User: What surface does this nanobody cover on its target, a bacterial DUF3168 domain-containing protein?

Target sequence: MIELTLCTWLRELPGVISVVPNVFAISLPETELFPALRVSRISNTLGQTFDGLTGEETATIQIDYWAKQVDEIKAIKKVLITFFNELSSNQESILSVHNLREQPSYEPKSKAFKQTLELTISYKL

Starting nanobody: QVQLVESGGGLVQAGGSLRLSCAASGSISRILAMGWYRQAPGKERELVAAIYRSGLTQYADSVKGRFTISRDNAKNTVYLQMNSLKPEDTAVYYCNFILLSGGSISSLGKKYWGKGTPVTVSS

Folding the sequences together gives this model.
Amino acid sequence: MIELTLCTWLRELPGVISVVPNVFAISLPETELFPALRVSRISNTLGQTFDGLTGEETATIQIDYWAKQVDEIKAIKKVLITFFNELSSNQESILSVHNLREQPSYEPKSKAFKQTLELTISYKL
Amino acid sequence: QVQLVESGGGLVQAGGSLRLSCAASGSISRILAMGWYRQAPGKERELVAAIYRSGLTQYADSVKGRFTISRDNAKNTVYLQMNSLKPEDTAVYYCNFILLSGGSISSLGKKYWGKGTPVTVSS
């Protein structure tokens, strides 16, 4: 599952855990731990031709991230943008990364800033 | 195959400086990140500094303002300038490269580690 792979890659990047210690796939724990990041797969499409499946997949990914401070949000965003730019340019299994959209918000119950980054990623299975 | 060779470690008095170097050789694909980790006896390996292909740097809080990571992309070499050294900086220092390579979707790229270079800071 691409969202699990992305979480694994994010945790293994140098210094990511210092910026966002809590990286989750799919669901958050019951206890709020900030800064935090969640990777979700909203949808996916298997590649297909008249000759059958191509062995490629296109997924819509949502990344939610939260922090108590605005400068922490900026730091997490910088890491995410750096990561996805490197994927789009030279990972052989990653065919493309595009349609990056961002939606800012504020989480009133947790009193945390929240950002949502959406993107489309195409990759070989 | 990629091999990493660290150099520049040794014994130094507190307040002194060292410069670590780590050169990569072999089939060097596109480098995502280069970094320095350290491990003191009885402790887990911890990140000291990293530099991404984009130029973005990350530092452990304990070394900010004292250590500077830099690179020479033409030589596939990463450096760590360590100033104002403290006895607490005593550890084996390892370099790490993450190379973007053609792999399965399960792997971002290949991680390579050096053998480590000891640094001892005496009081």

Model: It covers two helices and their adjoining loops. On the target, W9, L13, P14, V79 and F83 form a nonpolar patch, bordered by the acidic E12 and E86 and a polar loop around S89 to S93. Numbering runs sequentially along each chain, with no antibody scheme. All structures and binding effects here are computed, not measured. Each round is compared with the reference, the best design up to that point.

User: What happens with Y52W, in the binder's CDR2?

Model: It ranks about level with the reference, which stays. Y52 lies against target L13, P14 and T82 and hydrogen-bonds to the P14 backbone. Tryptophan gives up P14 but keeps L13 and T82 and reaches V16, F83 and E86. The broader packing may offset the lost hydrogen bond.

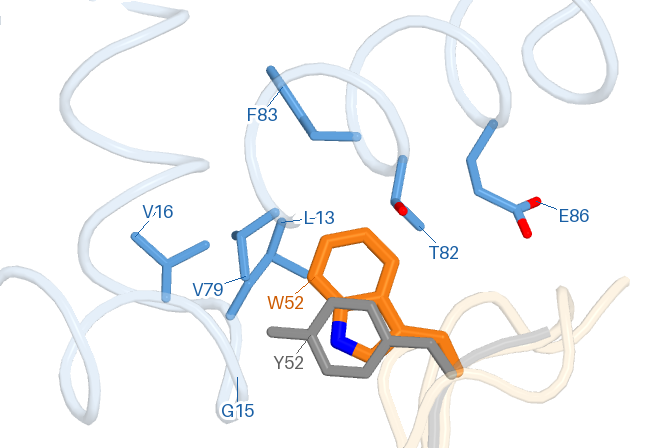
Y52W is shown near target L13, T82, F83 and E86, with the old side chain gray, the new one orange and target residues blue. These views use one predicted model apiece and draw its polar contacts as dashes; the text follows the consensus of the predictions, so the two can differ.

User: What about R30K, L32R, G102R and S106A together?

Model: That set ranks much lower, with no reliable binding pose. In the reference, binder R30 hydrogen-bonds to the target's S89 backbone and L32 rests on L13 and E86, while G102 and S106 only graze the surface. Arginine at 32 may bring charge too close to nonpolar L13, but the replacements cannot be judged separately.

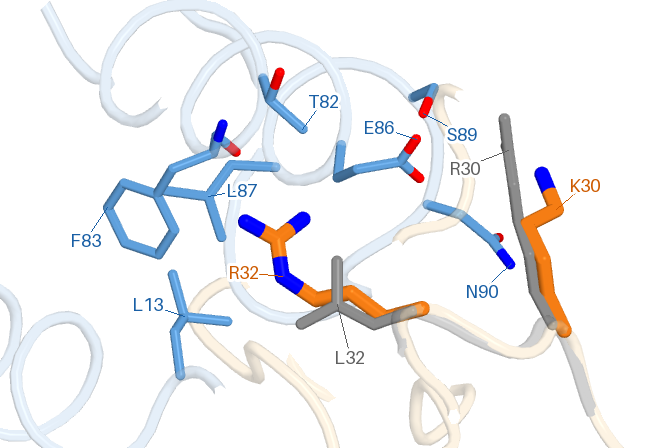
L32R and R30K are laid onto the earlier pose, near target L13, E86, S89 and N90.

User: And R30P, Y52F, S54G and G103E?

Model: Together they are expected to hurt badly, and the complex cannot be placed with confidence. Proline lacks the polar side chain that R30 extends toward target S89, and phenylalanine lacks the hydroxyl of Y52. Binder G103 skims target E92, so a glutamate there could be repelled. Any of these might contribute.

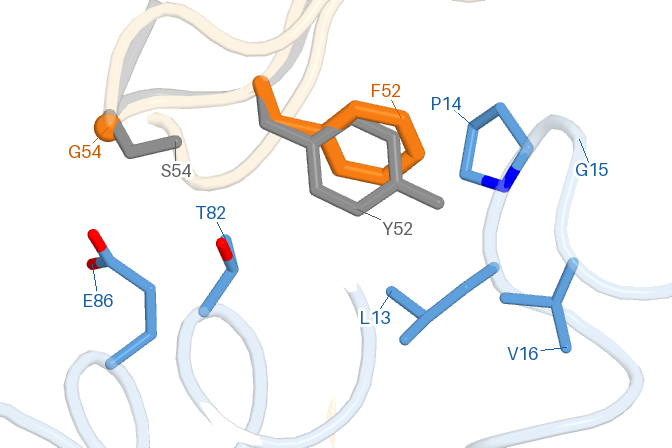
Y52F and S54G are overlaid on the earlier pose, near target L13, P14, T82 and E86.

User: How does the combination R30S, A33S, L100D and L108P fare?

Model: It ranks far below the reference, without a dependable pose. Binder A33 normally touches target P14, L100 lies against E86 and N90, and L108 covers W9, L13 and F83. Aspartate at 100 would face another acid, and proline at 108 would reduce the nonpolar cover, though neither effect is isolated here.

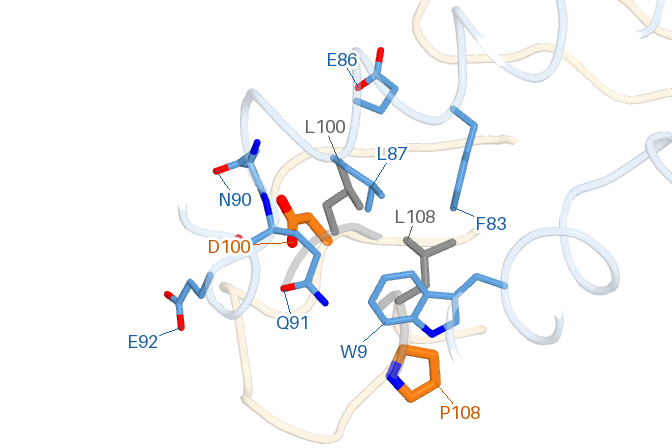
L108P and L100D are placed on the earlier pose, with target W9, F83, E86 and N90.

User: Suppose the binder takes Y52D, R53E, L100F and S104Y.

Model: This variant also ranks much lower, and its pose is unresolved. It removes the ring that rests on target P14 and reverses the charge of binder R53, which forms a salt bridge with E86. New acids near E86 are a plausible cause. The separate effects of L100F and S104Y, both in CDR3, remain unknown.

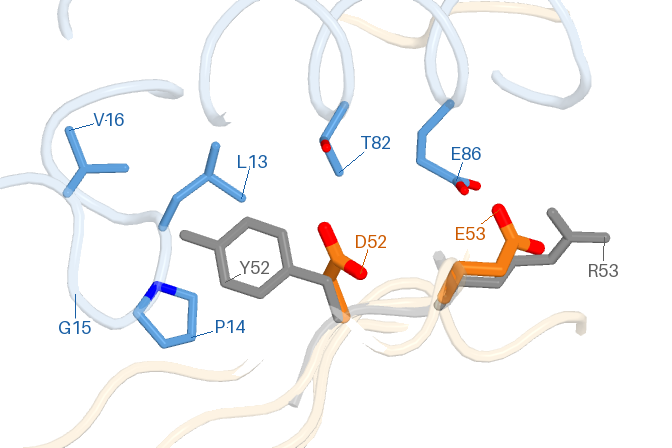
Y52D and R53E are superimposed on the earlier pose, near target P14, T82 and E86.

User: What does Q58L do in CDR2?

Model: It ranks higher and becomes the reference. Glutamine rests only against target G15, whereas leucine keeps that contact and adds V79. A hydrocarbon side chain probably suits the valine better than a polar amide does. Farther away, binder I105 picks up target I94.

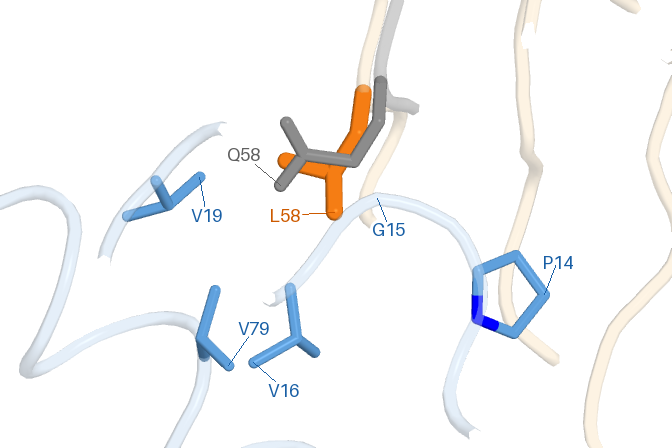
Q58L is shown with target P14, G15 and V79.

User: With L58 in place, what about L108E in CDR3?

Model: It is expected to hurt severely, and no trustworthy pose emerges. In the reference, L108 sits on target W9 and L13. Glutamate would have to shed water from its charge to occupy that nonpolar site, which likely explains the drop.

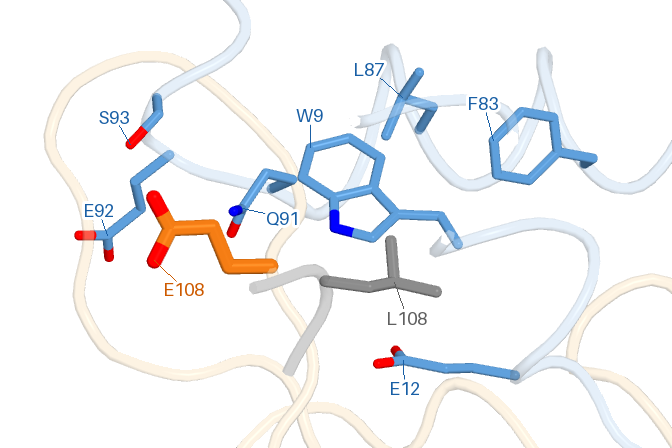
L108E is laid onto the earlier pose, near target W9, E12, F83 and L87.

User: How about R30Y, L32P, S54V and S106V?

Model: The group ranks far lower, with no settled pose. It replaces binder R30, which hydrogen-bonds to target S89 and N90, and L32, which lies on L13 and E86. Both serines make only glancing contact. Proline might distort CDR1, but the cause cannot be assigned to one replacement.

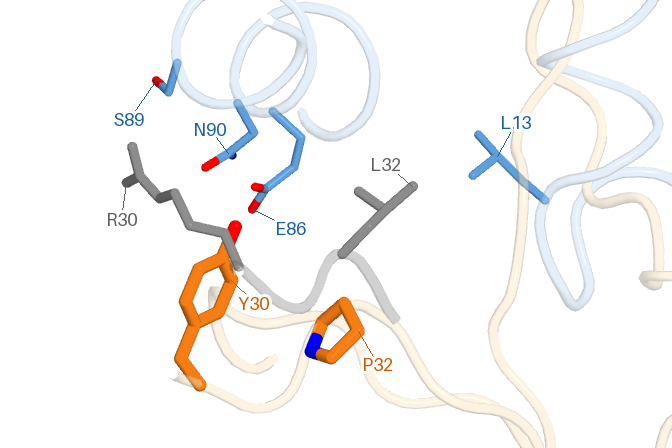
R30Y and L32P are overlaid on the earlier pose, near target L13, E86, S89 and N90.

User: What comes of I98L in CDR3?

Model: This replacement is expected to help and is carried forward. Isoleucine presses on target P14, while leucine only brushes L13 and P14, so the local contacts do not explain the gain. Shifts elsewhere may matter: binder R30 trades its S89 hydrogen bond for a salt bridge with E92, S104 makes a backbone hydrogen bond to S93, and L108 moves from L13 to F83.

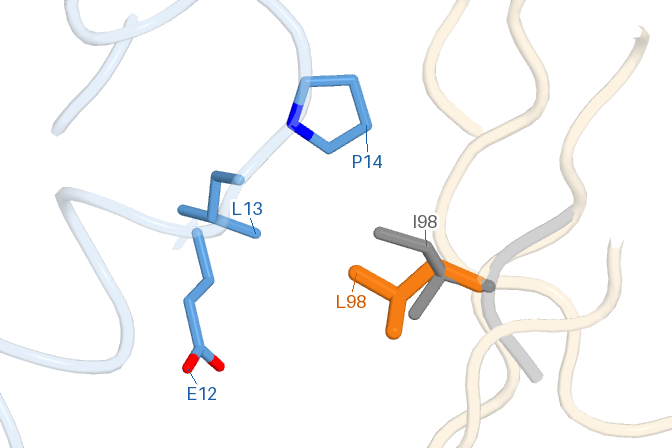
I98L is shown beside target E12, L13 and P14.

User: And G109L, in the same loop?

Model: The variant ranks higher, so L109 joins the reference. Glycine makes no lasting contact, but leucine settles on target W9, probably covering more of its aromatic face. Meanwhile, binder R30 switches its salt bridge from E92 to E86 and bonds to S89, L32 reaches F83, and L47 and L58 leave G15.

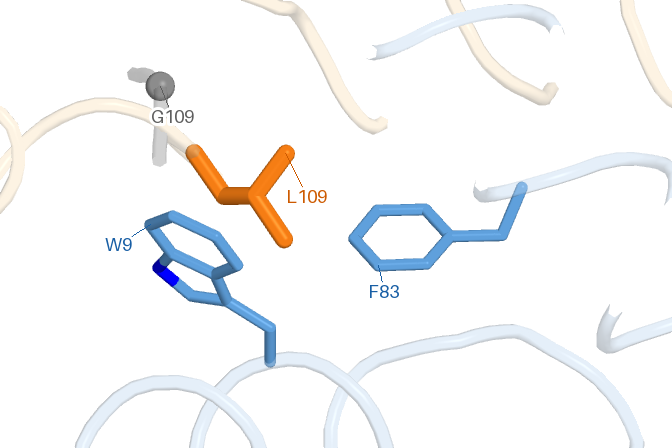
G109L is shown with target W9 and F83.

User: What if Y52F, R53Y, G102N and I105H are combined?

Model: They are expected to hurt considerably. F52 loses the hydrogen bond to target P14, and Y53 has a backbone hydrogen bond to E86 in place of the salt bridge. H105 keeps W9 and meets T5, but lets go of I94 and Y123. New contacts, from N102 to E92 and from S54 to E86, seem not to compensate, although no individual replacement can be blamed.

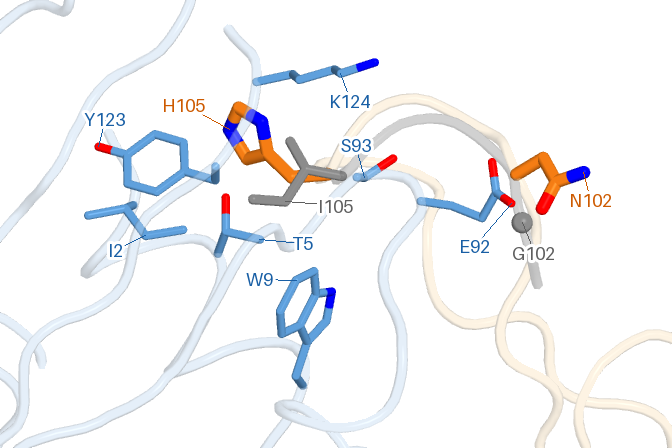
I105H and G102N are shown near target T5, W9, E92 and Y123.

User: How does L108P behave by itself?

Model: It ranks much lower. Leucine lies against target W9 and I94 in the current reference, whereas proline scarcely reaches W9. The salt bridges from binder R30 and R53 to E86 also disappear. Proline may both reduce packing and constrain the loop. Taken with L108E, this suggests the site needs a sizeable nonpolar side chain.

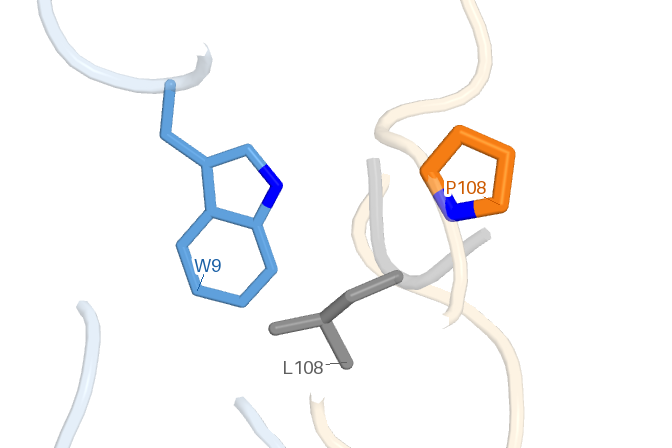
L108P is shown at target W9, with the old binder laid onto the new pose.

User: What is the result of S54A, L100F, G102S and S104P?

Model: This set ranks higher, and the whole group enters the reference. Binder L100 touches target Q91, while F100 lies across E86 and L87. The other new residues stay as peripheral as those they replace. The ring's packing is the most visible change, but it is not tested alone, and L100F also appears in an earlier, much lower-ranked combination. Proline at 104 could instead act by stiffening CDR3.

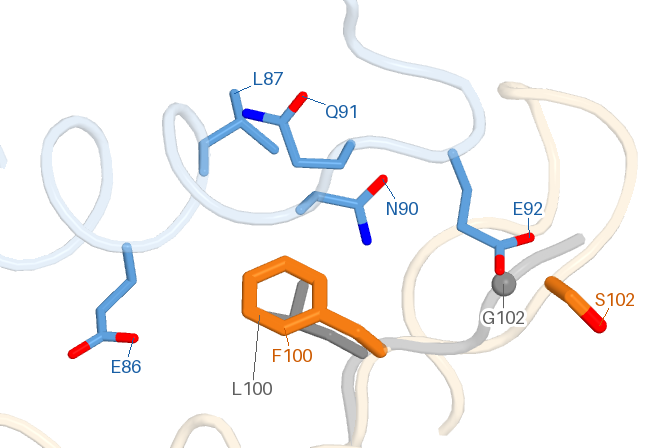
L100F and G102S are shown near target E86, L87, Q91 and E92.

User: What about Y52R?

Model: Arginine there is expected to hurt greatly, leaving no credible pose. It removes the ring that sits on target P14 and T82, along with the hydroxyl that can bond to the P14 backbone. Since tryptophan is tolerated, the site appears to favor a broad aromatic surface over a flexible, charged chain, even with E86 nearby.

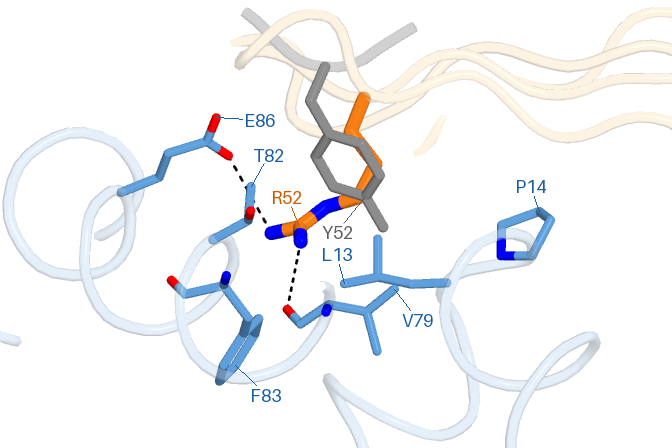
Y52R is laid onto the earlier pose, near target L13, P14, T82 and E86.

User: And L56N in CDR2?

Model: It ranks lower, so leucine stays. L56 lies along target K78 and V79. Asparagine exchanges those contacts for a hydrogen bond to T82, and binder L58 also slips off V79. The new polar bond apparently does not repay the lost cover on that helix.

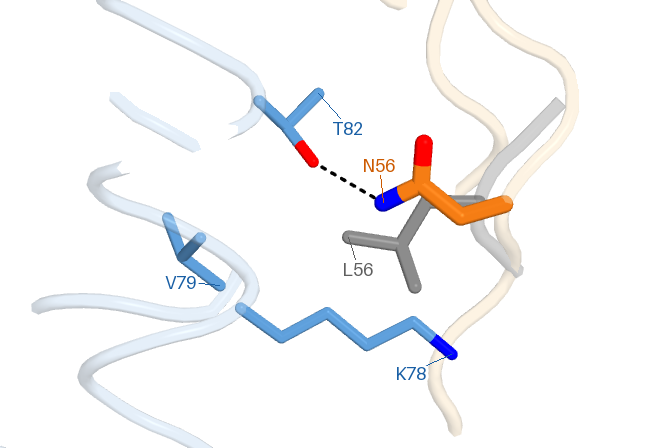
L56N is shown with target K78, V79 and T82.

User: How does I105Y in CDR3 compare?

Model: It is expected to hurt and is not kept. Isoleucine nestles among target W9, S93, I94 and Y123. Tyrosine retains Y123 and makes a backbone hydrogen bond to S93, but shifts toward I2 and T5, leaving W9 and I94. Binder R30 also loses its salt bridge with E86. Like histidine earlier, the ring misses I94, suggesting that a compact, branched side chain fits better.

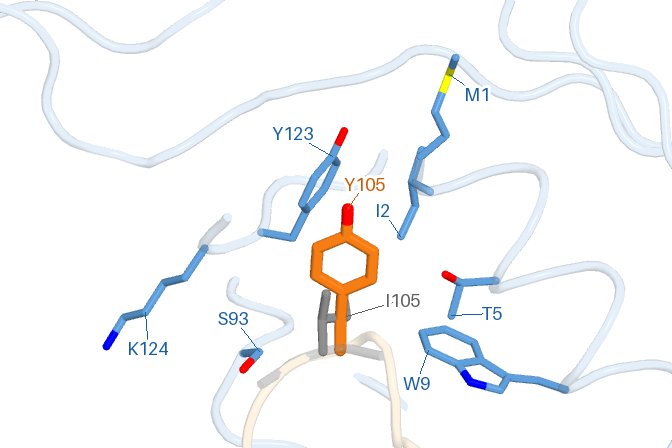
I105Y is shown near target I2, T5, W9, S93 and Y123.

User: Which design comes out best overall?

Model: The one carrying S54A, Q58L, I98L, L100F, G102S, S104P and G109L. It ranks far higher than the starting nanobody, and its interface is predicted with confidence.

Final sequence: QVQLVESGGGLVQAGGSLRLSCAASGSISRILAMGWYRQAPGKERELVAAIYRAGLTLYADSVKGRFTISRDNAKNTVYLQMNSLKPEDTAVYYCNFLLFSSGPISSLLKKYWGKGTPVTVSS

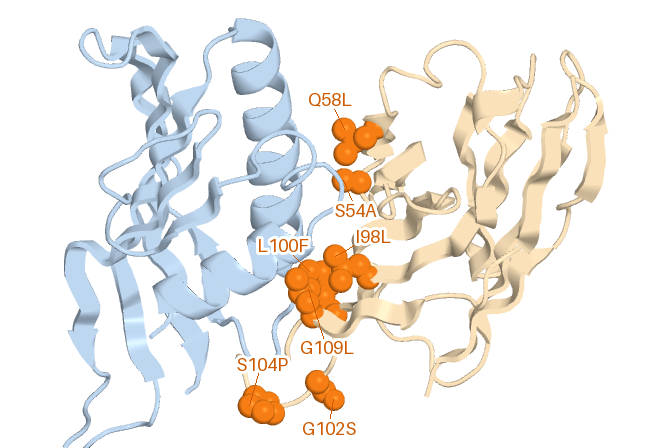
The whole final complex is shown with the target pale blue, the binder pale orange and side chains that differ from the start as orange spheres.

User: So what does this target want from a binder?

Model: The predictions favor broad nonpolar cover with polar partners at its edges. In CDR3, that means isoleucine at 105 and leucines at 108 and 109 around target W9, I94 and F83, plus leucine at 98 by L13. F100 fits against L87, though it is supported only as part of a group. In CDR2, they favor tyrosine or tryptophan at 52, near target L13 and T82, and leucines at 56 and 58 over V79.

At the edges, the best model pairs binder R30 and R53 with target E86, and K111 with E12, although none of these is tested alone. The predictions argue against glutamate or proline at 108, arginine at 52, tyrosine at 105, and trading the nonpolar packing at 56 for a hydrogen bond.